# Mutations in a nanobody designed against beta-soluble NSF attachment protein

A helical tyrosine lay at the centre of the modelled site on the target, beta-soluble NSF attachment protein, surrounded by nanobody side chains. All structures and binding outcomes described here came from computation rather than experiment.

Target sequence: MDNSGKEKEAIQLMADADKKVKTSGSFLGGMFGGPHKVEEACEMYCRAANMFKMAKNWNAAGNAFCQAARIHMQLQNKHDSATSFIDAGNAFKKADPSEAIKCLNAAVDIYTDMVRQTCVCVSTRHACGCTCV

Starting nanobody: QVQLQESGGGLEQPGGSLRLSCATSGVTFITYLYGWYRQAPGKQRELVATFFGDFIIIYADFVEGRFTISRDNAKNTVYLQMNGLRPEDTAVYYCHARVRRYGGYRSREYWGQGTQVTVSS

Structure prediction before any mutation:
């Protein structure tokens, strides 16, 4: 499948996931499997994100991973929310570094809250910096 | 199936040093957490140091600059250099990884068997 086909499929998958999230919040949707629909939407967002990566649409990939991260948090899956924000940051890094930083900060905030730690270090090939709060 | 194999524990004197190693084997995964926890007798398991993603490192506050985590991605190995050892560092040290299969949306965590570090005068 060529890159334009992957991108078109990803756009449709995003739209379908958005619809599943909307119907899960309705009165009837919530009564008839809302959490299951939300979990399916999360998987669909992740699949769309990977298709956008193959098409080299880095901003769309990042946005799709951010949607997955939001849904993981809604489902109380904090570890998977943090890992999805890491994925979003890695995708945005290739097109929008300021958005990448926001996503990586969100991931750090989630994880450090879970482990109740106050010092975070960034290690690069050139330097290691630490910040305590 | 992911397996974590620790090595490098042992007996040291206060102020001494040890270097722990943990090799990961298994299929290709995206690694989100890769590092070290410890558990002293009668205490809960606690974070020591971990990589979070490619370039973020989180150290527990008690480390106070004494330990350094590093990795060799070609060998799928993470290291913990432990300097300035104190008796309160006595614990079983566990390698820990949280990984996700390419194409998956849920991560899984794995633990090593543990390696004993004992610091006594």
């Amino acid at each position: 499948m060529d890159n334009s086909g992957k991108e078109k499929e990803a756009i449709q998958l995003m739209a379908d996931a958005d619809k599943k999230v909307k119907t899960s919040g309705s009165f009837l949707g919530g009564m008839f499997g809302g959490p299951h629909k939300v979990e399916e939407a999360c998987e669909m967002y992740c699949r769309a994100a990977n298709m956008f990566k193959m098409a080299k649409n880095w901003n769309a990939a990042g946005n799709a991973f951010c949607q997955a991260a939001r849904i993981h948090m809604q489902l109380q899956n904090k570890h998977d929310s943090a890992t999805s924000f890491i994925d979003a940051g890695n995708a945005f890094k290739k097109a929008d570094p300021s958005e990448a930083i926001k996503c990586l900060n969100a991931a750090v905030d989630i994880y450090t809250d879970m482990v109740r730690q106050t010092c975070v270090c960034v290690s690069t090939r050139h330097a290691c910096g630490c910040t305590c709060v | 199936q992911v397996q974590l194999q620790e090595s490098g524990g042992g007996l040291e004197q206060p102020g001494g040093s040890l270097r722990l190693s943990c090799a990961t084997s298994g299929v290709t995964f995206i690694t989100y957490l890769y590092g070290w926890y410890r558990q002293a007798p009668g205490k809960q398991r606690e974070l020591v140091a971990t990589f979070f993603g490619d370039f973020i490192i989180i150290y527990a506050d008690f480390v106070e600059g004494r330990f350094t985590i590093s990795r060799d991605n070609a060998k799928n190995t993470v290291y913990l250099q432990m300097n300035g050892l104190r008796p309160e560092d006595t614990a079983v040290y566990y390698c820990h990884a949280r990984v996700r299969r390419y194409g998956g949306y849920r991560s899984r965590e794995y633990w090593g068997q543990g390696t004993q570090v004992t610091v006594s005068s």

Numbering runs sequentially along each chain, not by an antibody scheme, and residues belong to the binder unless assigned to the target.

That tyrosine, target Tyr111, initially touched binder Leu33, Thr50, Phe52 and Ile58 and hydrogen-bonded to framework Tyr37. The CDR2 backbone paired with a target strand, while CDR1 and CDR3 met a helix bearing target Asp80 and Asp87.

## Mutant 1

With glycine in place of Asp54 (CDR2) and asparagine in place of Arg98 (CDR3), predicted affinity diminished versus the starting design, which remained the current lead. Asp54 had only grazed target Asn90, whereas Arg98 had packed against and hydrogen-bonded to target His79. Asparagine may have been too short to do likewise, but no reliable pose emerged.

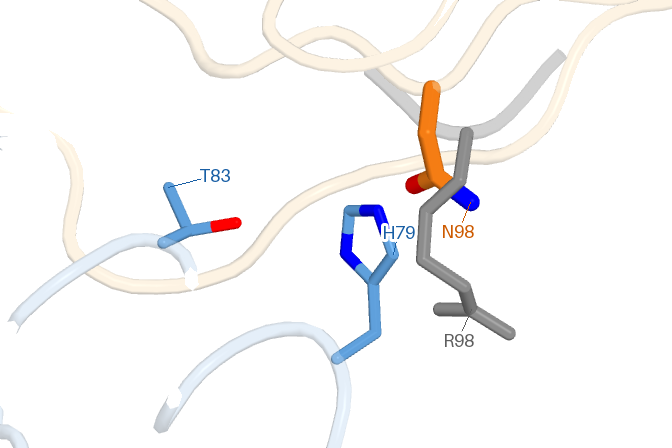
Asparagine in place of Arg98 near target His79 and Thr83, with the old side chain gray, the new one orange and target residues blue. The close-ups each come from a single predicted structure, whose polar contacts are dashed; the text follows the consensus of the predictions, so the two can differ.

## Mutant 2

When glycine was introduced in place of Thr28 (CDR1) and glutamate in place of Phe55 (CDR2), the predicted verdict for binding was improvement. Position 55 exchanged packing against target Leu104 and a backbone hydrogen bond with target Ser123 for a salt bridge to target Lys93. Position 28 made no lasting contact either way, so charge pairing seemed the likelier cause, although it was not isolated. Both mutations were carried forward.

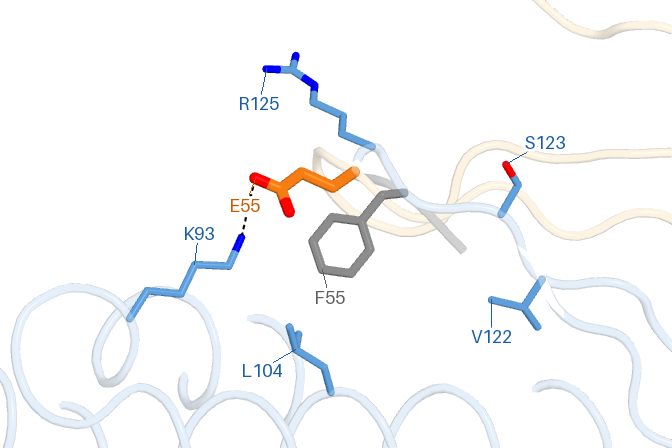
Glutamate in place of Phe55, with target Lys93, Leu104, Ser123 and Arg125.

## Mutant 3

For leucine in place of Thr50 (CDR2) and arginine in place of Gly103 (CDR3), the computed call was much weaker binding than the current lead. Thr50 had rested against target Tyr111, while Gly103 lacked a steady partner. Leucine may have crowded the tyrosine, but the mutant could not be placed confidently and was dropped.

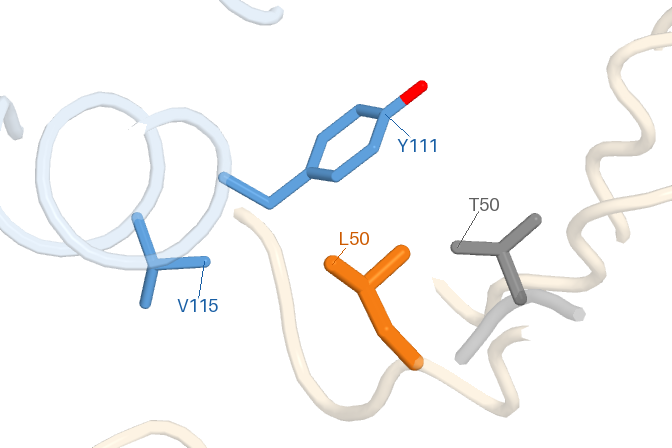
Leucine in place of Thr50, with target Tyr111 and Val115.

## Mutant 4

With valine in place of Tyr32 (CDR1) and arginine in place of Phe52 (CDR2), predicted affinity fell sharply, and the current lead stood. Tyr32 had covered target Thr83 and Ile86 and hydrogen-bonded to target Asp87. Phe52 had occupied a hydrophobic patch formed by target Ala82, Ile86, Ala107, Val108 and Tyr111. Removing the phenol or burying a charge could each explain why no dependable pose remained.

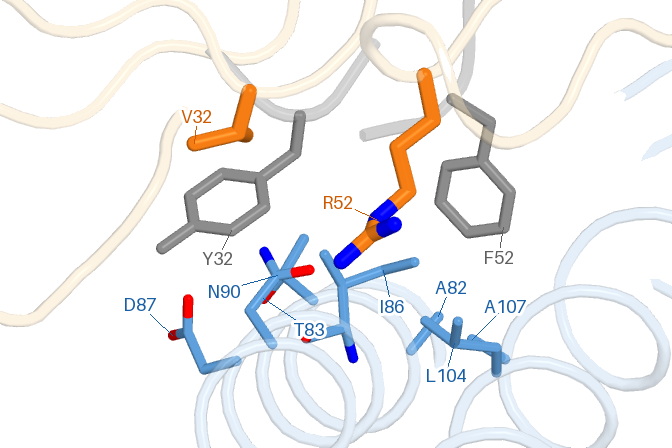
Valine in place of Tyr32 and arginine in place of Phe52, overlaid on the earlier pose, with target Thr83, Ile86, Asp87 and Ala107.

## Mutant 5

When proline was introduced in place of Ile58 (CDR2) and asparagine in place of Arg98, the modelled verdict was severe impairment, and neither was kept. Ile58 had contacted target Tyr111, Thr112 and Val120. The new arrangement was uncertain, but proline could have distorted the strand-pairing segment, compounding any loss of the arginine's contact with target His79.

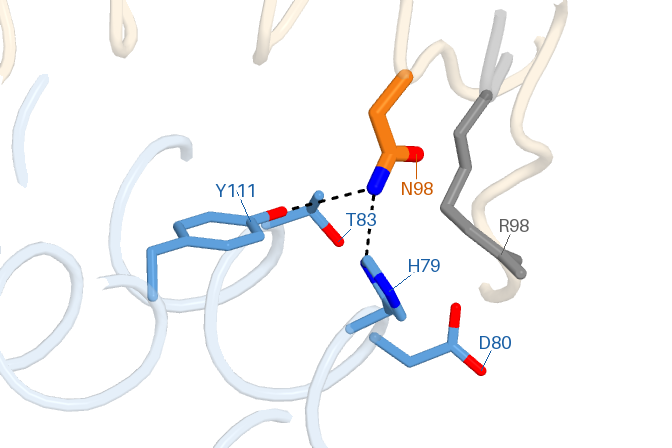
Asparagine in place of Arg98, with target His79, Asp80 and Thr83.

## Mutant 6

For leucine in place of Phe52 and lysine in place of Arg100 (CDR3), the computed call was stronger binding than the current lead. Leucine still touched target Ile86, Ala107 and Val108, though no longer target Ala82 or Tyr111. Lysine preserved the salt bridge to target Asp87 and added packing and a hydrogen bond with target Thr83. Those additions may have helped, but neither mutation was tested alone. Both were retained.

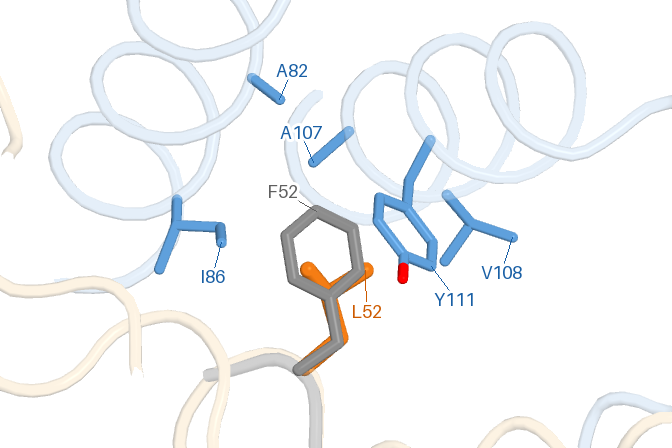
Leucine in place of Phe52, with target Ile86, Ala107, Val108 and Tyr111.

## Mutant 7

With arginine in place of Lys100 and valine in place of Ser107 (CDR3), predicted affinity dropped far below that of the current lead, which was kept. Ser107 had hydrogen-bonded to target Asp80 through both backbone and side chain. No trustworthy pose resulted, but arginine had been accommodated at position 100 earlier, so suspicion fell on valine's lack of a hydroxyl.

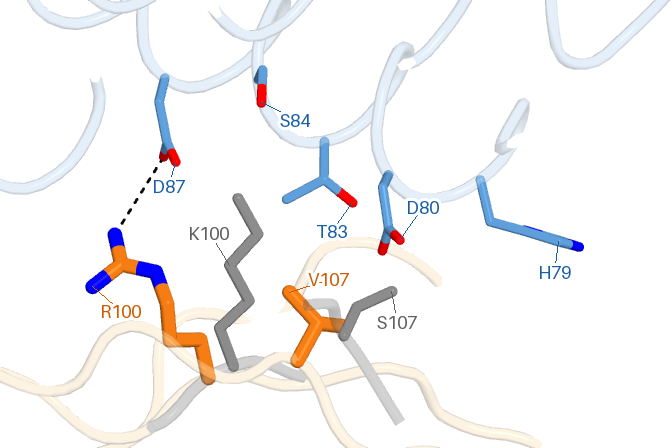
Arginine in place of Lys100 and valine in place of Ser107, with target Asp80, Thr83 and Asp87.

## Mutant 8

When aspartate was introduced in place of Tyr32 and valine in place of Ile58, binding was predicted to suffer greatly, and both were discarded. The geometry was unresolved. Aspartate might have repelled target Asp87, the tyrosine's former partner, while the shorter valine might have loosened packing against target Tyr111 and Val120.

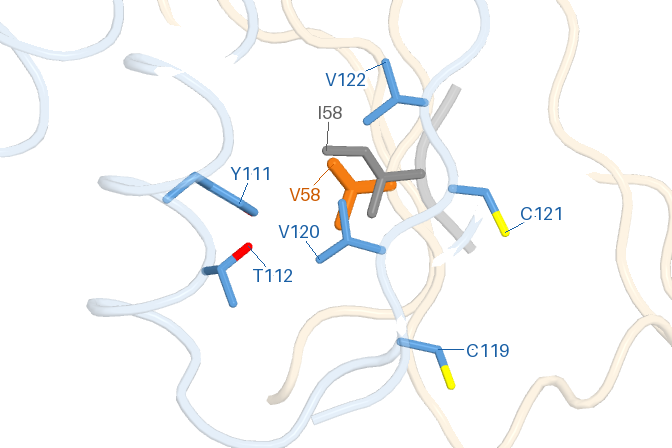
Valine in place of Ile58, with target Tyr111, Val120 and Val122.

## Mutant 9

For leucine in place of Thr50 and tyrosine in place of Gly103, the computed call was much weaker binding, leaving the current lead unchanged. Gly103 had merely brushed target Asn50. As in mutant 3, both positions grew and no convincing pose emerged, so crowding at target Tyr111 could not be distinguished from a need for glycine's flexibility in CDR3.

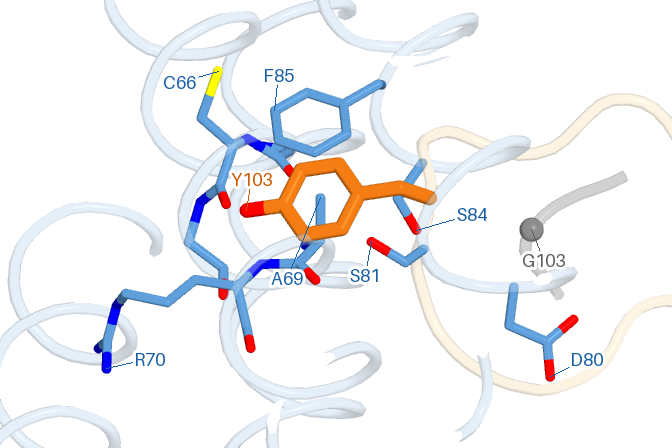
Tyrosine in place of Gly103, overlaid on the earlier pose, with target Cys66, Arg70, Asp80 and Ser84.

## Mutant 10

With lysine in place of Ile56 (CDR2) and valine in place of Arg106 (CDR3), expected affinity diminished greatly, and neither was adopted. Ile56 had lain against target Val108 and Thr124, and Arg106 had formed a salt bridge with target Glu39. Adding charge to a largely nonpolar contact and removing an ion pair were both plausible costs, though the new contacts could not be established.

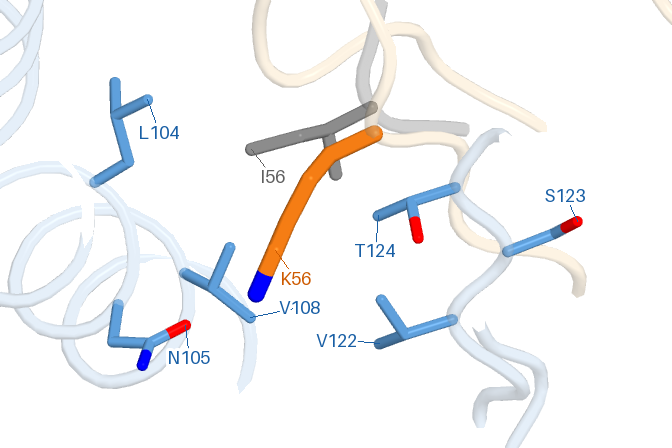
Lysine in place of Ile56, overlaid on the earlier pose, with target Leu104, Val108 and Thr124.

## Mutant 11

When tryptophan was introduced in place of Leu33 (CDR1) and leucine in place of Ile57 (CDR2), the predicted verdict was severe impairment, and the current lead stayed. Leu33 had touched target Tyr111, and the Ile57 backbone had paired with target Ser123. Tryptophan was perhaps too bulky, and leucine favors strands less than isoleucine does, but no credible pose was available to test either idea.

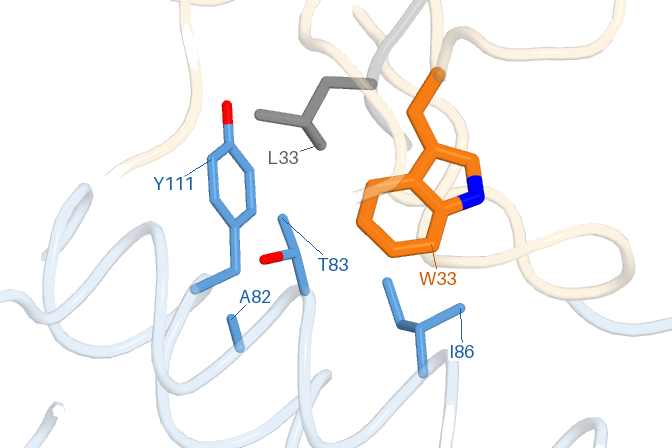
Tryptophan in place of Leu33, overlaid on the earlier pose, with target Ala82, Thr83, Ile86 and Tyr111.

## Mutant 12

For tyrosine in place of Ile56 and leucine in place of Lys100, the computed call was far weaker binding, and the pair was set aside. Leucine could not reproduce lysine's salt bridge to target Asp87 or hydrogen bond to target Thr83, and tyrosine may have fitted poorly beside target Val108. The mutant's placement remained uncertain.

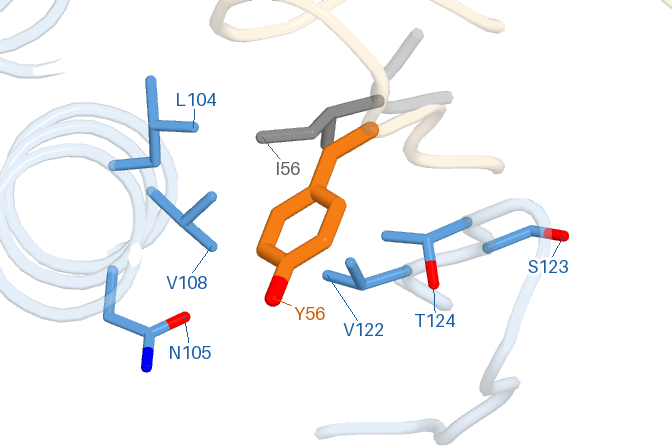
Tyrosine in place of Ile56, overlaid on the earlier pose, with target Leu104, Val108 and Thr124.

## Mutant 13

With isoleucine in place of Thr31 (CDR1) and phenylalanine in place of Leu33, predicted affinity improved over the current lead. Phenylalanine maintained contact with target Tyr111 and also reached target Ala82, Thr83 and Ile86. Binder Leu52 traded target Ile86 and Ala107 for target Tyr111, and binder Arg98 gained packing against target Thr83. Position 31 had no stable contact before or after, suggesting that fuller packing at position 33 was responsible. Both mutations were kept.

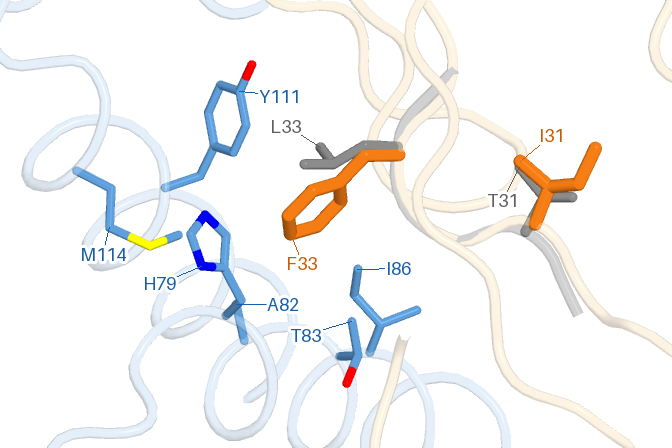
Isoleucine in place of Thr31 and phenylalanine in place of Leu33, with target Ala82, Thr83, Ile86 and Tyr111.

## Mutant 14

When arginine was introduced in place of Glu55 and methionine in place of Tyr59 (CDR2), modelled binding was greatly impaired, and neither was retained. Glu55 had formed salt bridges with target Lys93 and Arg125, and the Tyr59 backbone had paired with target Cys121. Neither replacement held a steady contact. The pose shifted, and despite some new packing elsewhere, Ile57 lost its backbone bond to target Ser123. Repulsion between like charges plausibly contributed.

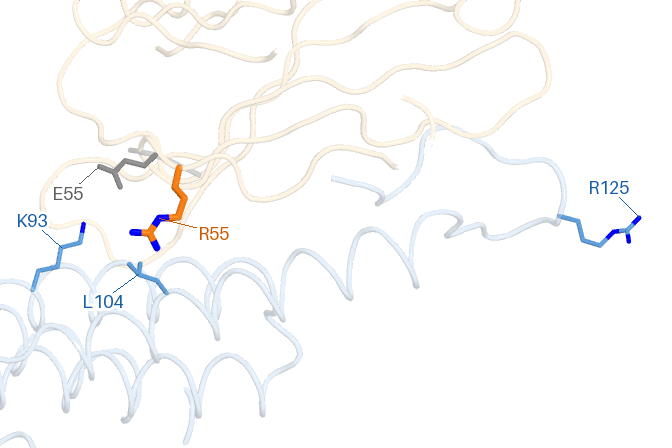
Arginine in place of Glu55, with target Lys93, Leu104 and Arg125.

## Mutant 15

For isoleucine in place of Phe33 and threonine in place of Ser107, the computed call was weaker binding than the current lead, which was kept. Isoleucine touched only target Tyr111, and binder Arg98 and Lys100 lost their packing and hydrogen bond, respectively, with target Thr83. Threonine preserved the bonds to target Asp80 and added contact with target Thr83, making the missing ring the likelier cause.

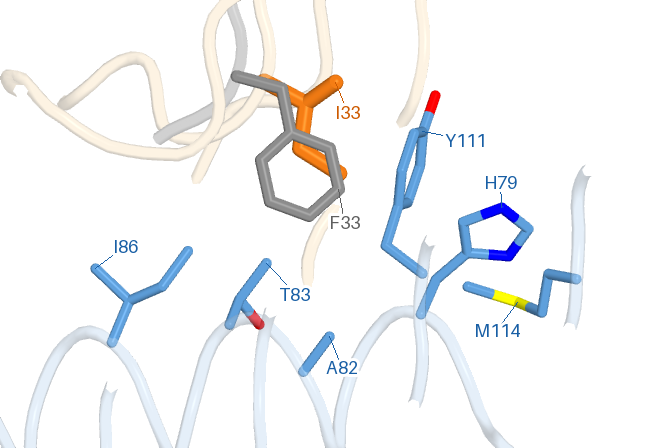
Isoleucine in place of Phe33, with target Ala82, Thr83, Ile86 and Tyr111.

## The final design and the target's preferences

Mutant 13 was the best overall, with a confidently modelled interface and far better predicted binding than the start. It carried Gly28, Ile31, Phe33, Leu52, Glu55 and Lys100.

Final sequence: QVQLQESGGGLEQPGGSLRLSCATSGVGFIIYFYGWYRQAPGKQRELVATFLGDEIIIYADFVEGRFTISRDNAKNTVYLQMNGLRPEDTAVYYCHARVKRYGGYRSREYWGQGTQVTVSS

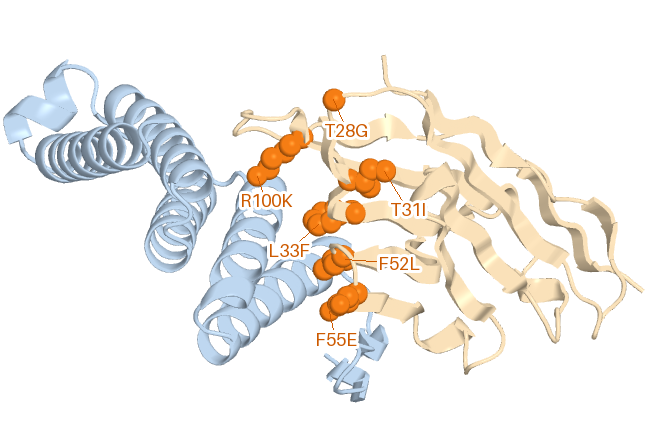
The final complex, with the target pale blue, the binder pale orange and side chains that differ from the start as orange spheres.

The predictions favored closely fitted hydrophobic packing around target Tyr111 and Val108, supplied by binder Phe33, Leu52, Ile56 and Ile58 alongside a compact Thr50 and hydrogen-bonding Tyr37. The backbones of Ile57, Tyr59 and Asp61 paired with the target strand. Around this core, they favored complementary polar groups: an acid at position 55 for target Lys93 and Arg125, lysine at 100 and tyrosine at 32 for target Asp87, arginine at 98 for target His79, and a small hydroxyl side chain at 107 for target Asp80.

Because mutations came in pairs, individual preferences remained inferences. The predictions argued against positive charge at positions 52, 55 or 56, added bulk at 50 and 103, tryptophan or a smaller aliphatic residue at 33, proline in the pairing strand, and removing the polar partners of the target's aspartates.